# Mutating a minibinder against a Streptomyces DUF2267 protein

The target was a DUF2267 domain-containing protein from Streptomyces.

Target sequence: MIRTPEPWPHLVARVKRTGQYLTTAEAEKITRTTLTTLAPLLPTPERTALTRTLPPEAATLLAAPPQPPYGAAEFVTKVAARLDNTTPDTARWHVTSVLTALAHYAGPTVTNRIVAQLPQGYALLFGRAELMRKP

Starting minibinder: HFTPKEIAGFQRLPKRLRALYSKYTRKFAKARKKLGKARAKLAADPGNGDFIADVAAKGKRFNKFAKKANKIWLQIIDVANKLAQ

The two are predicted to dock like this:
Amino acid sequence: MIRTPEPWPHLVARVKRTGQYLTTAEAEKITRTTLTTLAPLLPTPERTALTRTLPPEAATLLAAPPQPPYGAAEFVTKVAARLDNTTPDTARWHVTSVLTALAHYAGPTVTNRIVAQLPQGYALLFGRAELMRKP
Amino acid sequence: HFTPKEIAGFQRLPKRLRALYSKYTRKFAKARKKLGKARAKLAADPGNGDFIADVAAKGKRFNKFAKKANKIWLQIIDVANKLAQ
Repeated sequence: MIRTPEPWPHLVARVKRTGQYLTTAEAEKITRTTLTTLAPLLPTPERTALTRTLPPEAATLLAAPPQPPYGAAEFVTKVAARLDNTTPDTARWHVTSVLTALAHYAGPTVTNRIVAQLPQGYALLFGRAELMRKP
Repeated sequence: HFTPKEIAGFQRLPKRLRALYSKYTRKFAKARKKLGKARAKLAADPGNGDFIADVAAKGKRFNKFAKKANKIWLQIIDVANKLAQ
């Protein structure tokens, strides 16, 4: 039995299920938008660890030069701006649907490493409420 | 700049706000699931007035709990940032 990375349709299906989206196309747009917005926030070691668990399509979307991180509220607002007819309130749900799917495949150790490198508020977006006590 | 007592107080506030966040996130997830079911029924019968109304009602509850969870999340971020100062 050969272990392979999770196929892209399985990642999108998990996002669709978690977010309760009507169509795969909606879930895919939300997944792609969230991943491209996340990409520059990940330092290289954490990006490498994360992409090892993900399909090649996700690794491609996460390929970006690192930039200084910005706050979680700004992240949600940026994702909202890149989605049609989306407010930051509902964009937070879209973001959590994607980031919890990433946390599922990455596992708790890699997820904790990622959240530790990000500003306050990202832990809840990954579904990791216990990490909010750390600066 | 905070004293040890003030730091302890802020740490307790994030725990309480995290509990509220979890509560309203669960309520939001339920509302989203119900909205998804209503949207699927409407997609199968697009002209059905009852399904149109149901999607609207479920959408309203979805937005209500999205706003509540988002407000609490922003409060947690604000408290956490003050602790880091």

The structures and binding effects described here are model predictions, so experiments might tell a different story.

## W73Y

Replacing tryptophan with tyrosine in the binder's second helix, W73Y, left predicted affinity about the same. W73 had nestled among target residues A72, A73, V76, R92, L124 and L125 and hydrogen-bonded to the backbone of G121. Tyrosine lost the first three contacts but kept the rest, suggesting that a smaller aromatic ring with a hydrogen-bond donor could do much the same job. The mutation was not kept.

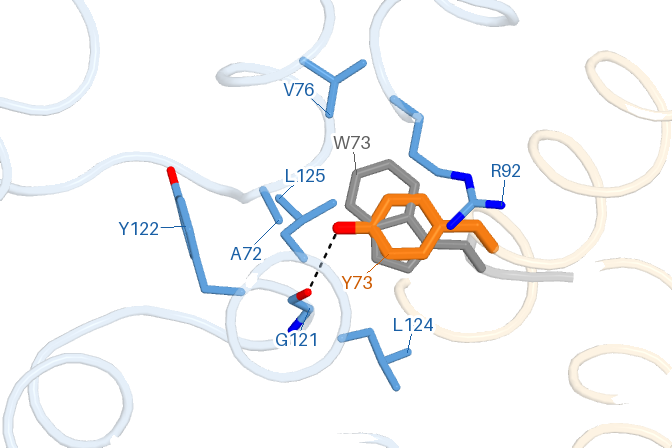
W73Y near target V76, R92, G121 and L124, with the old side chain in gray, the new one in orange and target residues in blue. Here and below, any dashes link polar atoms that lie close in one sampled model; the text follows the consensus of the predictions, so the two can differ.

## R32S

R32S, in the first helix, was predicted to impair binding. The arginine had hydrogen-bonded to the backbone of target G19 and lain against target Q20, Y21 and W93. Serine is probably too short to span that patch, although the mutant could not be placed reliably enough to see what it did instead. The binder kept R32.

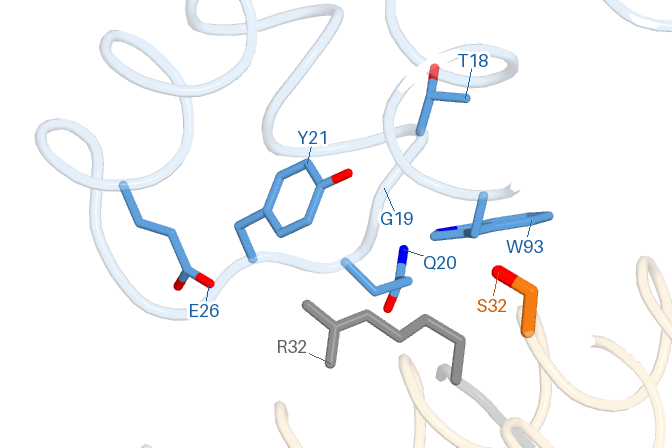
R32S with target G19, Q20, Y21 and W93.

## R18F

With R18F, earlier in the first helix, the modelled interaction was essentially as strong as before. Arginine's hydrogen bond to the backbone of target A129 gave way to phenylalanine contacts with L124, A129 and L131. Elsewhere, binder N81 gained a contact with target Q120, while binder K33 lost one with target Q20. The gains and losses may have cancelled out, and the mutation was set aside.

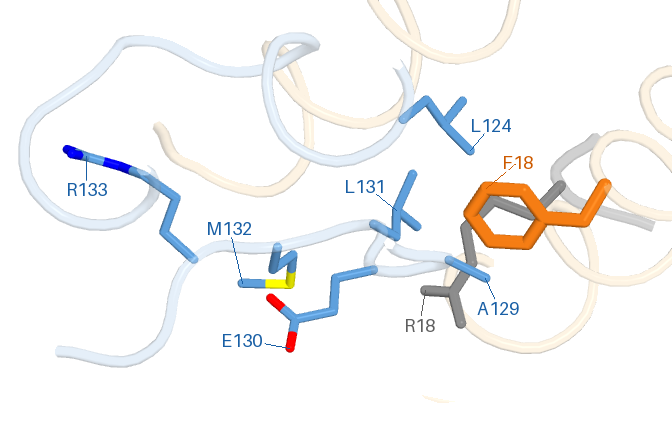
R18F beside target L124, A129 and L131.

## L74M

The second-helix mutation L74M made no appreciable difference to predicted affinity. Leucine had only grazed target A73, whereas the longer, more flexible methionine settled against it. Binder K33 again lost touch with target Q20. A closer fit against one small alanine apparently offered little, and the starting sequence remained the best design so far.

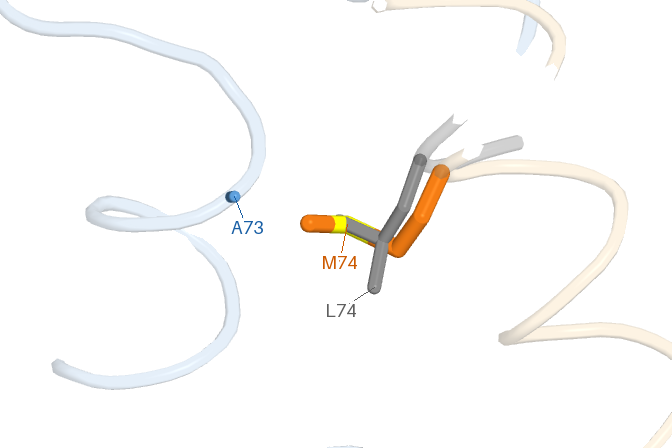
L74M next to target A73.

## A66I

The A66I mutant was expected to bind about as well as the starting design. Alanine, in the second helix, had rested against target D89, while isoleucine met target W93 instead. An aromatic ring is a natural partner for isoleucine, but the binder also shifted and its F62 lost contact with target T90, perhaps offsetting any benefit. A66 stayed.

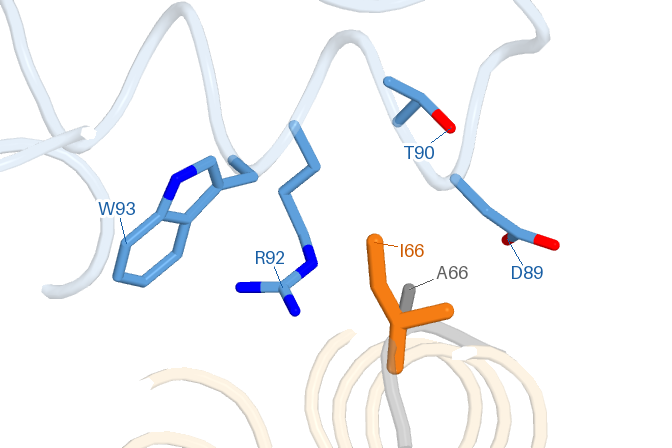
A66I with target D89, T90, R92 and W93.

## K33Y, W73G and I76N

Predicted affinity decreased when K33Y, W73G and I76N were made together. Binder K33, in the first helix, had touched target Q20, while W73 and I76 in the second had both covered target L124. Glycine removes the aromatic ring and tends to destabilize helices, and asparagine puts a polar group beside a hydrophobic surface. Either could have hurt, but with simultaneous changes and no dependable model of the complex, the cause was unresolved. None was kept.

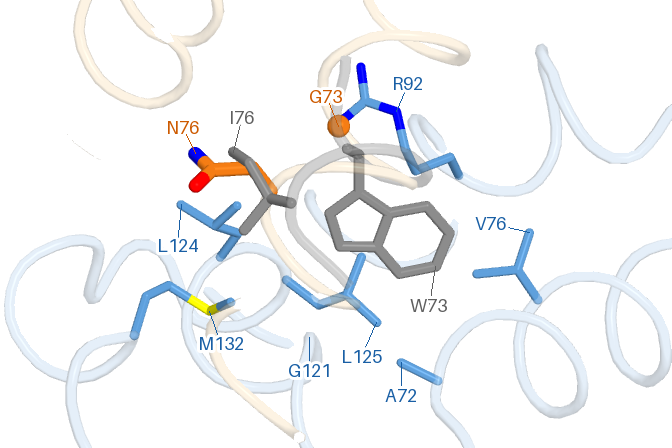
W73G and I76N laid onto the earlier design's pose, near target V76, R92, L124 and L125.

## Y21A

Trimming a first-helix tyrosine with Y21A weakened the modelled interaction. Binder Y21 had hydrogen-bonded to target R92 and leaned against both R92 and L124. The mutant's position on the target was uncertain, but alanine has neither the ring nor the hydroxyl for that dual role, which probably explains the loss. The tyrosine was retained.

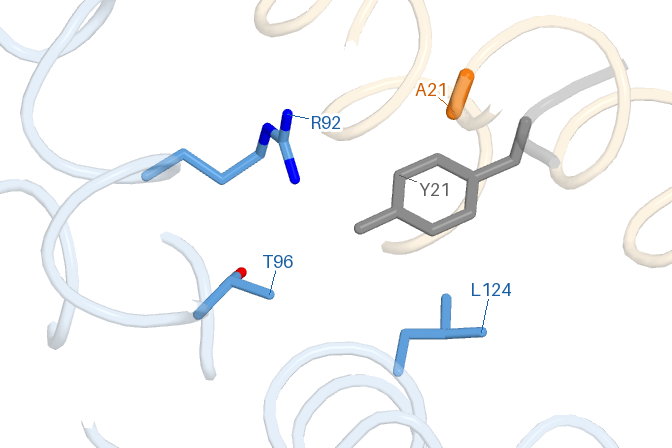
Y21A with target R92, T96 and L124.

## N70Y

N70Y, in the second helix, increased predicted affinity by a large margin. Asparagine had contacted only target D89, forming a hydrogen bond with it. Tyrosine gave up that bond but spread across target P88, D89 and R92. Proline rings and arginine side chains both sit well against aromatic faces, so the broader contact plausibly outweighed the lost bond. This mutant became the best design so far.

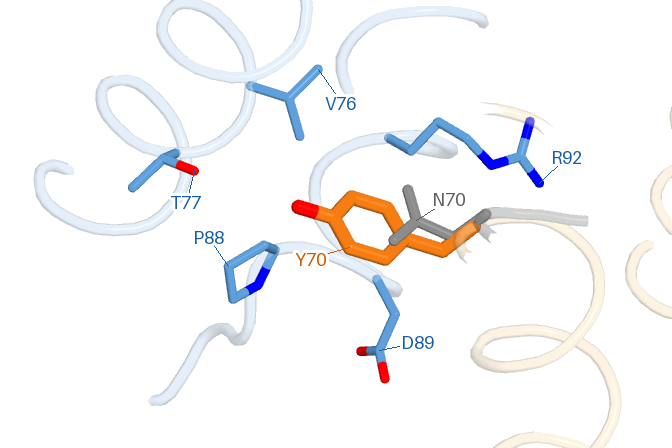
N70Y beside target P88, D89 and R92.

## A29P

Added to the N70Y design, A29P was predicted to impair binding severely. Binder A29 had no persistent target contact in that design, and the mutant had no well-defined binding position, so contacts did not explain the result. A likely cause is that proline, which lacks a backbone amide hydrogen, disrupted the first helix close to binder R32. The mutation was dropped.

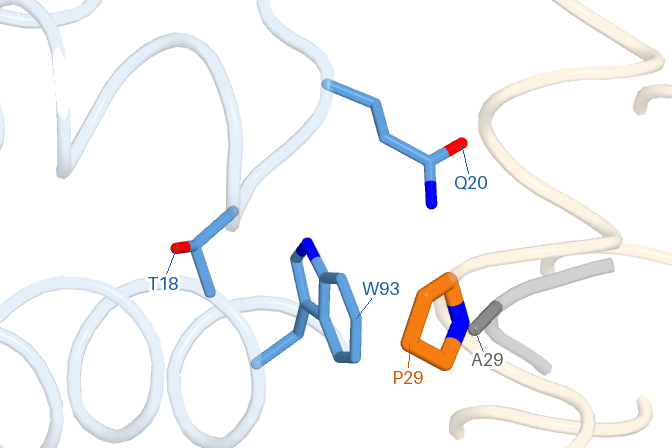
A29P laid onto the earlier design's pose, near target T18, Q20 and W93.

## R18F, Y21W and W73H

The mutant combining R18F, Y21W and W73H was expected to be a far weaker binder. In the best design so far, R18 had no lasting target contact, Y21 touched target L124, and W73 occupied the patch around target V76, L124 and L125. No reliable complex emerged for the mutant. Tryptophan may have been too bulky at position 21, or histidine too small and polar at 73, but their effects could not be separated. All three mutations were discarded.

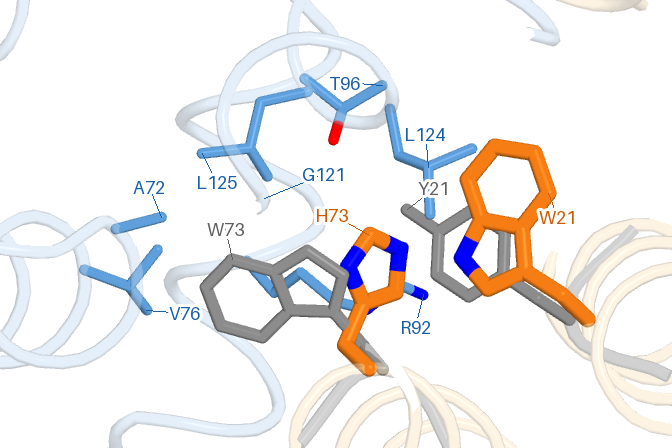
W73H and Y21W laid onto the earlier design's pose, with target V76, R92, L124 and L125.

## Y21R

Predicted affinity fell sharply with Y21R. The binder's tyrosine had rested on target L124, and with arginine there the binding arrangement became uncertain. The mutation removed an aromatic ring and would have put a positive charge near target R92. Together with Y21A, this suggested that the site needed tyrosine's particular shape and chemistry, and that length was no substitute. Y21 stayed.

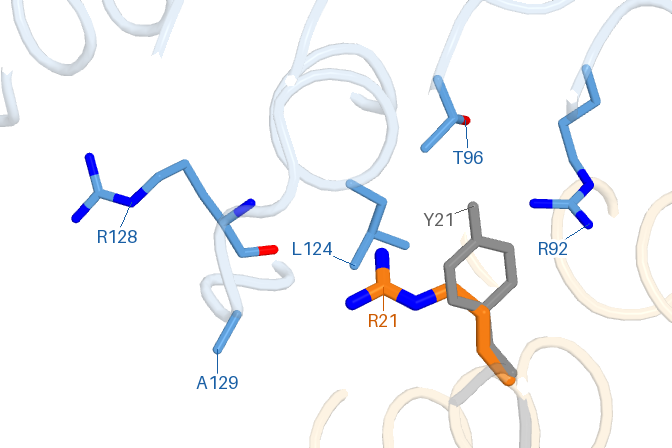
Y21R laid onto the earlier design's pose, near target R92, L124 and R128.

## F28E

With F28E in the first helix, the modelled interaction became much stronger. Phenylalanine had lain against target W93. Glutamate preserved that contact and added a salt bridge to target R92. It seems to have suited both neighbors, offering methylene groups to the tryptophan and a negative charge to the arginine. F28E joined N70Y in the best design so far.

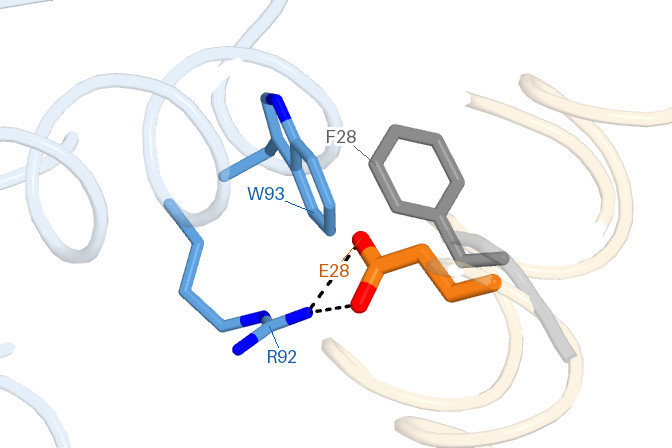
F28E with target R92 and W93.

## F2D, Y21Q and A40S

Making F2D, Y21Q and A40S together greatly decreased predicted affinity. Binder F2, in a loop, had touched target E130. In the first helix, Y21 had hydrogen-bonded to target R92 and contacted L124, while A40 just brushed target L22.

The mutant could not be positioned with confidence. Losing the tyrosine fits the earlier results at position 21, but aspartate might also have been repelled by target E130, so no single mutation could be blamed. The set was not kept.

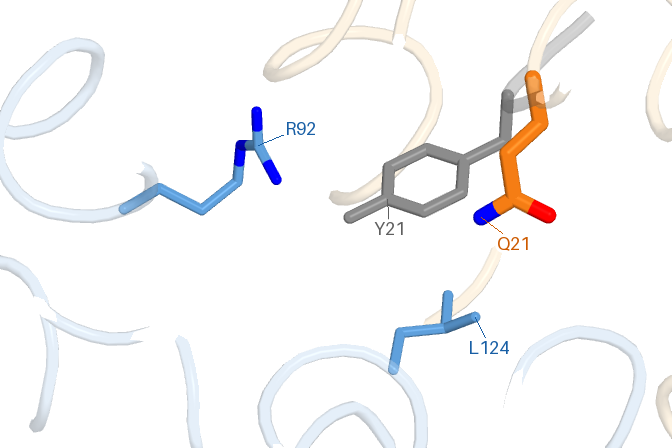
Y21Q laid onto the earlier design's pose, beside target R92 and L124.

## R18L

R18L was predicted to leave binding much as it was. In the best design so far, the arginine lay against target E130, whereas leucine contacted target L124. As with R18F alone, trading a charged side chain for a hydrophobic contact appeared to be an even exchange. The design with F28E and N70Y stayed in place.

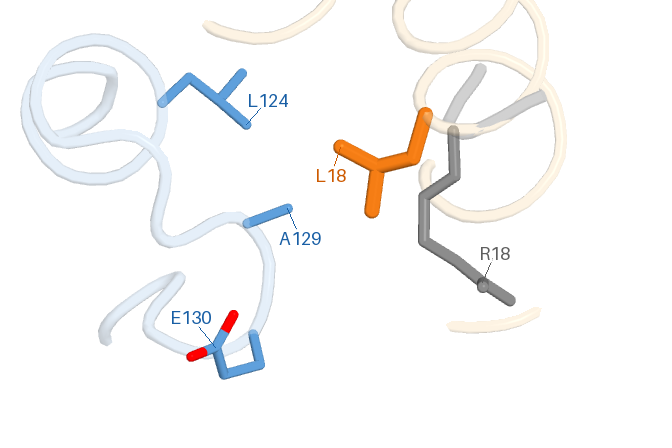
R18L near target L124, A129 and E130.

## A69D

Predicted affinity held steady with A69D in the second helix. Alanine had scarcely reached target R92, and aspartate formed a salt bridge with it. That arginine was already paired with binder E28, so another acid may have added too little to repay the cost of shedding its surrounding water. The mutation was not carried forward.

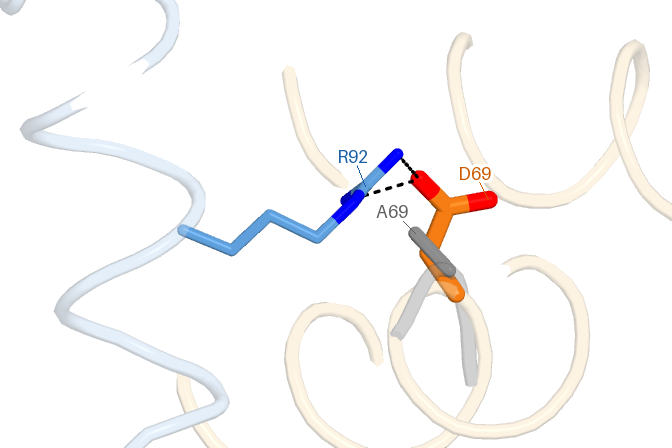
A69D next to target R92.

## F62Y

Adding a hydroxyl through F62Y, in the second helix, made the modelled interaction much weaker. Phenylalanine had sat against target W93, but the mutant took up a different pose in which tyrosine touched target P68. The original site may have had no room or hydrogen-bond partner for the hydroxyl, despite the similarity of the two residues. The binder kept F62.

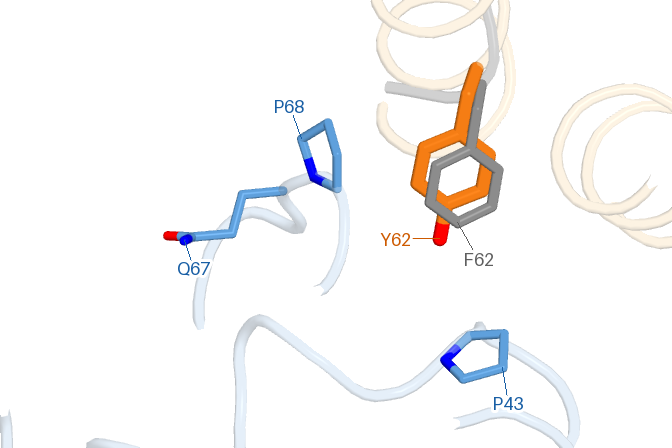
F62Y with the old binder laid onto the new pose, near target P43, Q67 and P68.

## A43G

The first-helix mutant A43G was expected to be neither a stronger nor a weaker binder. Alanine's methyl group had touched target L22, and glycine made no consistent contact in its place. That small contact evidently contributed little. With nothing gained, A43 was retained.

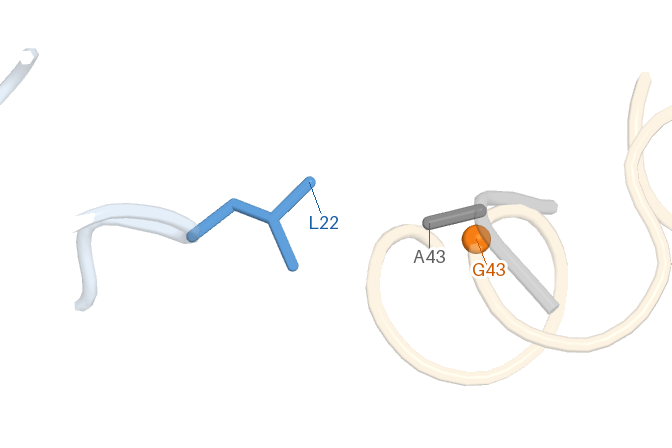
A43G beside target L22.

## P14L, R18L and A40Q

Together, the first-helix mutations P14L, R18L and A40Q were predicted to improve binding. Position 18 exchanged its contact with target E130 for hydrophobic ones with L124 and M132. Position 14 had no regular target contact before or after, and position 40 only skimmed target L22 in both designs.

R18L alone had made no difference, so the contacts did not fully explain the gain. Removing the proline may have steadied the helix and helped L18 settle, but no mutant isolated that effect. All three were carried into the best design so far.

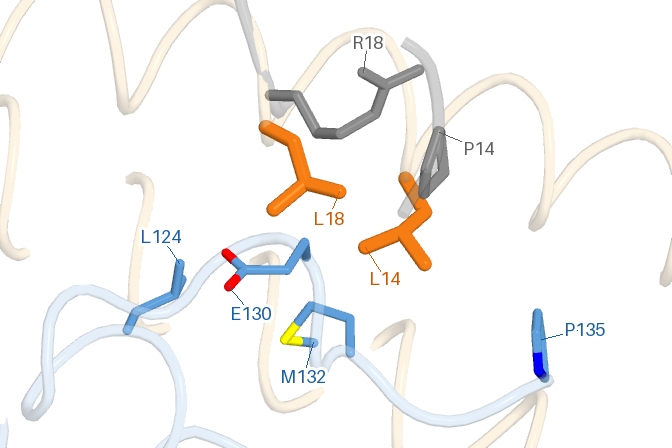
R18L and P14L with target L124, E130, M132 and P135.

## E28D, K67Y and A69P

The combination of E28D, K67Y and A69P brought a large decrease in predicted affinity. The shorter aspartate kept the salt bridge to target R92 but lost contact with W93. In the second helix, position 67 still touched target D89, and position 69 remained at the fringe of R92. Elsewhere, binder R32 lost its hydrogen bonds to the backbones of target G19 and Q20, along with its packing against Q20.

The shorter acid, a helix distorted by proline, or both could have pulled the interface out of alignment, and a role for K67Y could not be excluded. None was kept.

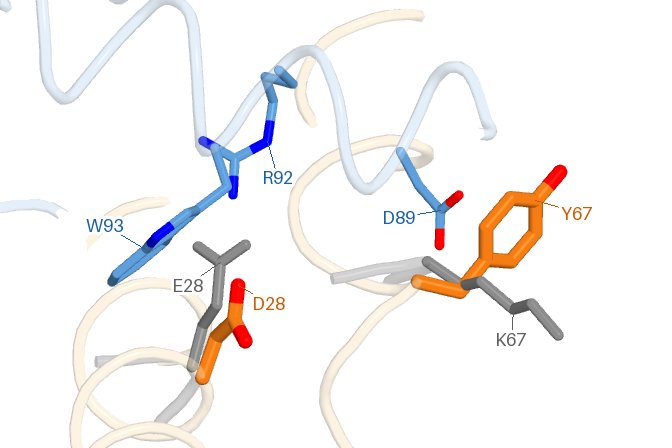
E28D and K67Y with target D89, R92 and W93.

## The resulting design

The best design overall carried P14L, R18L, F28E, A40Q and N70Y, and was expected to be a far stronger binder than the starting sequence. Its interface was predicted with confidence.

Final sequence: HFTPKEIAGFQRLLKRLLALYSKYTRKEAKARKKLGKARQKLAADPGNGDFIADVAAKGKRFNKFAKKAYKIWLQIIDVANKLAQ

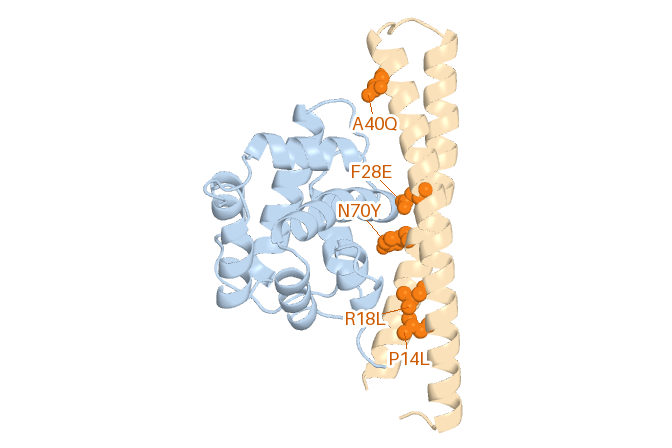
The whole final complex, with the target in pale blue, the binder in pale orange and side chains that differ from the start as orange spheres.

## What this target wants from a binder

The predictions favor a binder that surrounds target R92 and W93 with complementary side chains. The large gains came from tyrosine at binder position 70, lying across target P88, D89 and R92, and glutamate at 28, pairing with R92 while still reaching W93. They also favor keeping tyrosine at 21 for target R92 and L124, arginine at 32 for the backbone of target G19 and Q20, and phenylalanine at 62 against target W93.

For the hydrophobic patch around target L124 and L125, the models favor an aromatic residue at binder position 73 that can hydrogen-bond to the backbone of target G121, with tryptophan and tyrosine performing similarly. Binder I76 and L18 extend that coverage, although leucine at 18 was part of a predicted gain only alongside P14L and A40Q.

The predictions argue against replacing binder Y21, shortening R32, adding a hydroxyl to F62 or putting proline within the interface helices. They also give little reason to pursue contacts for their own sake, since neither another salt bridge to target R92 nor a closer fit against target A73 increased predicted affinity.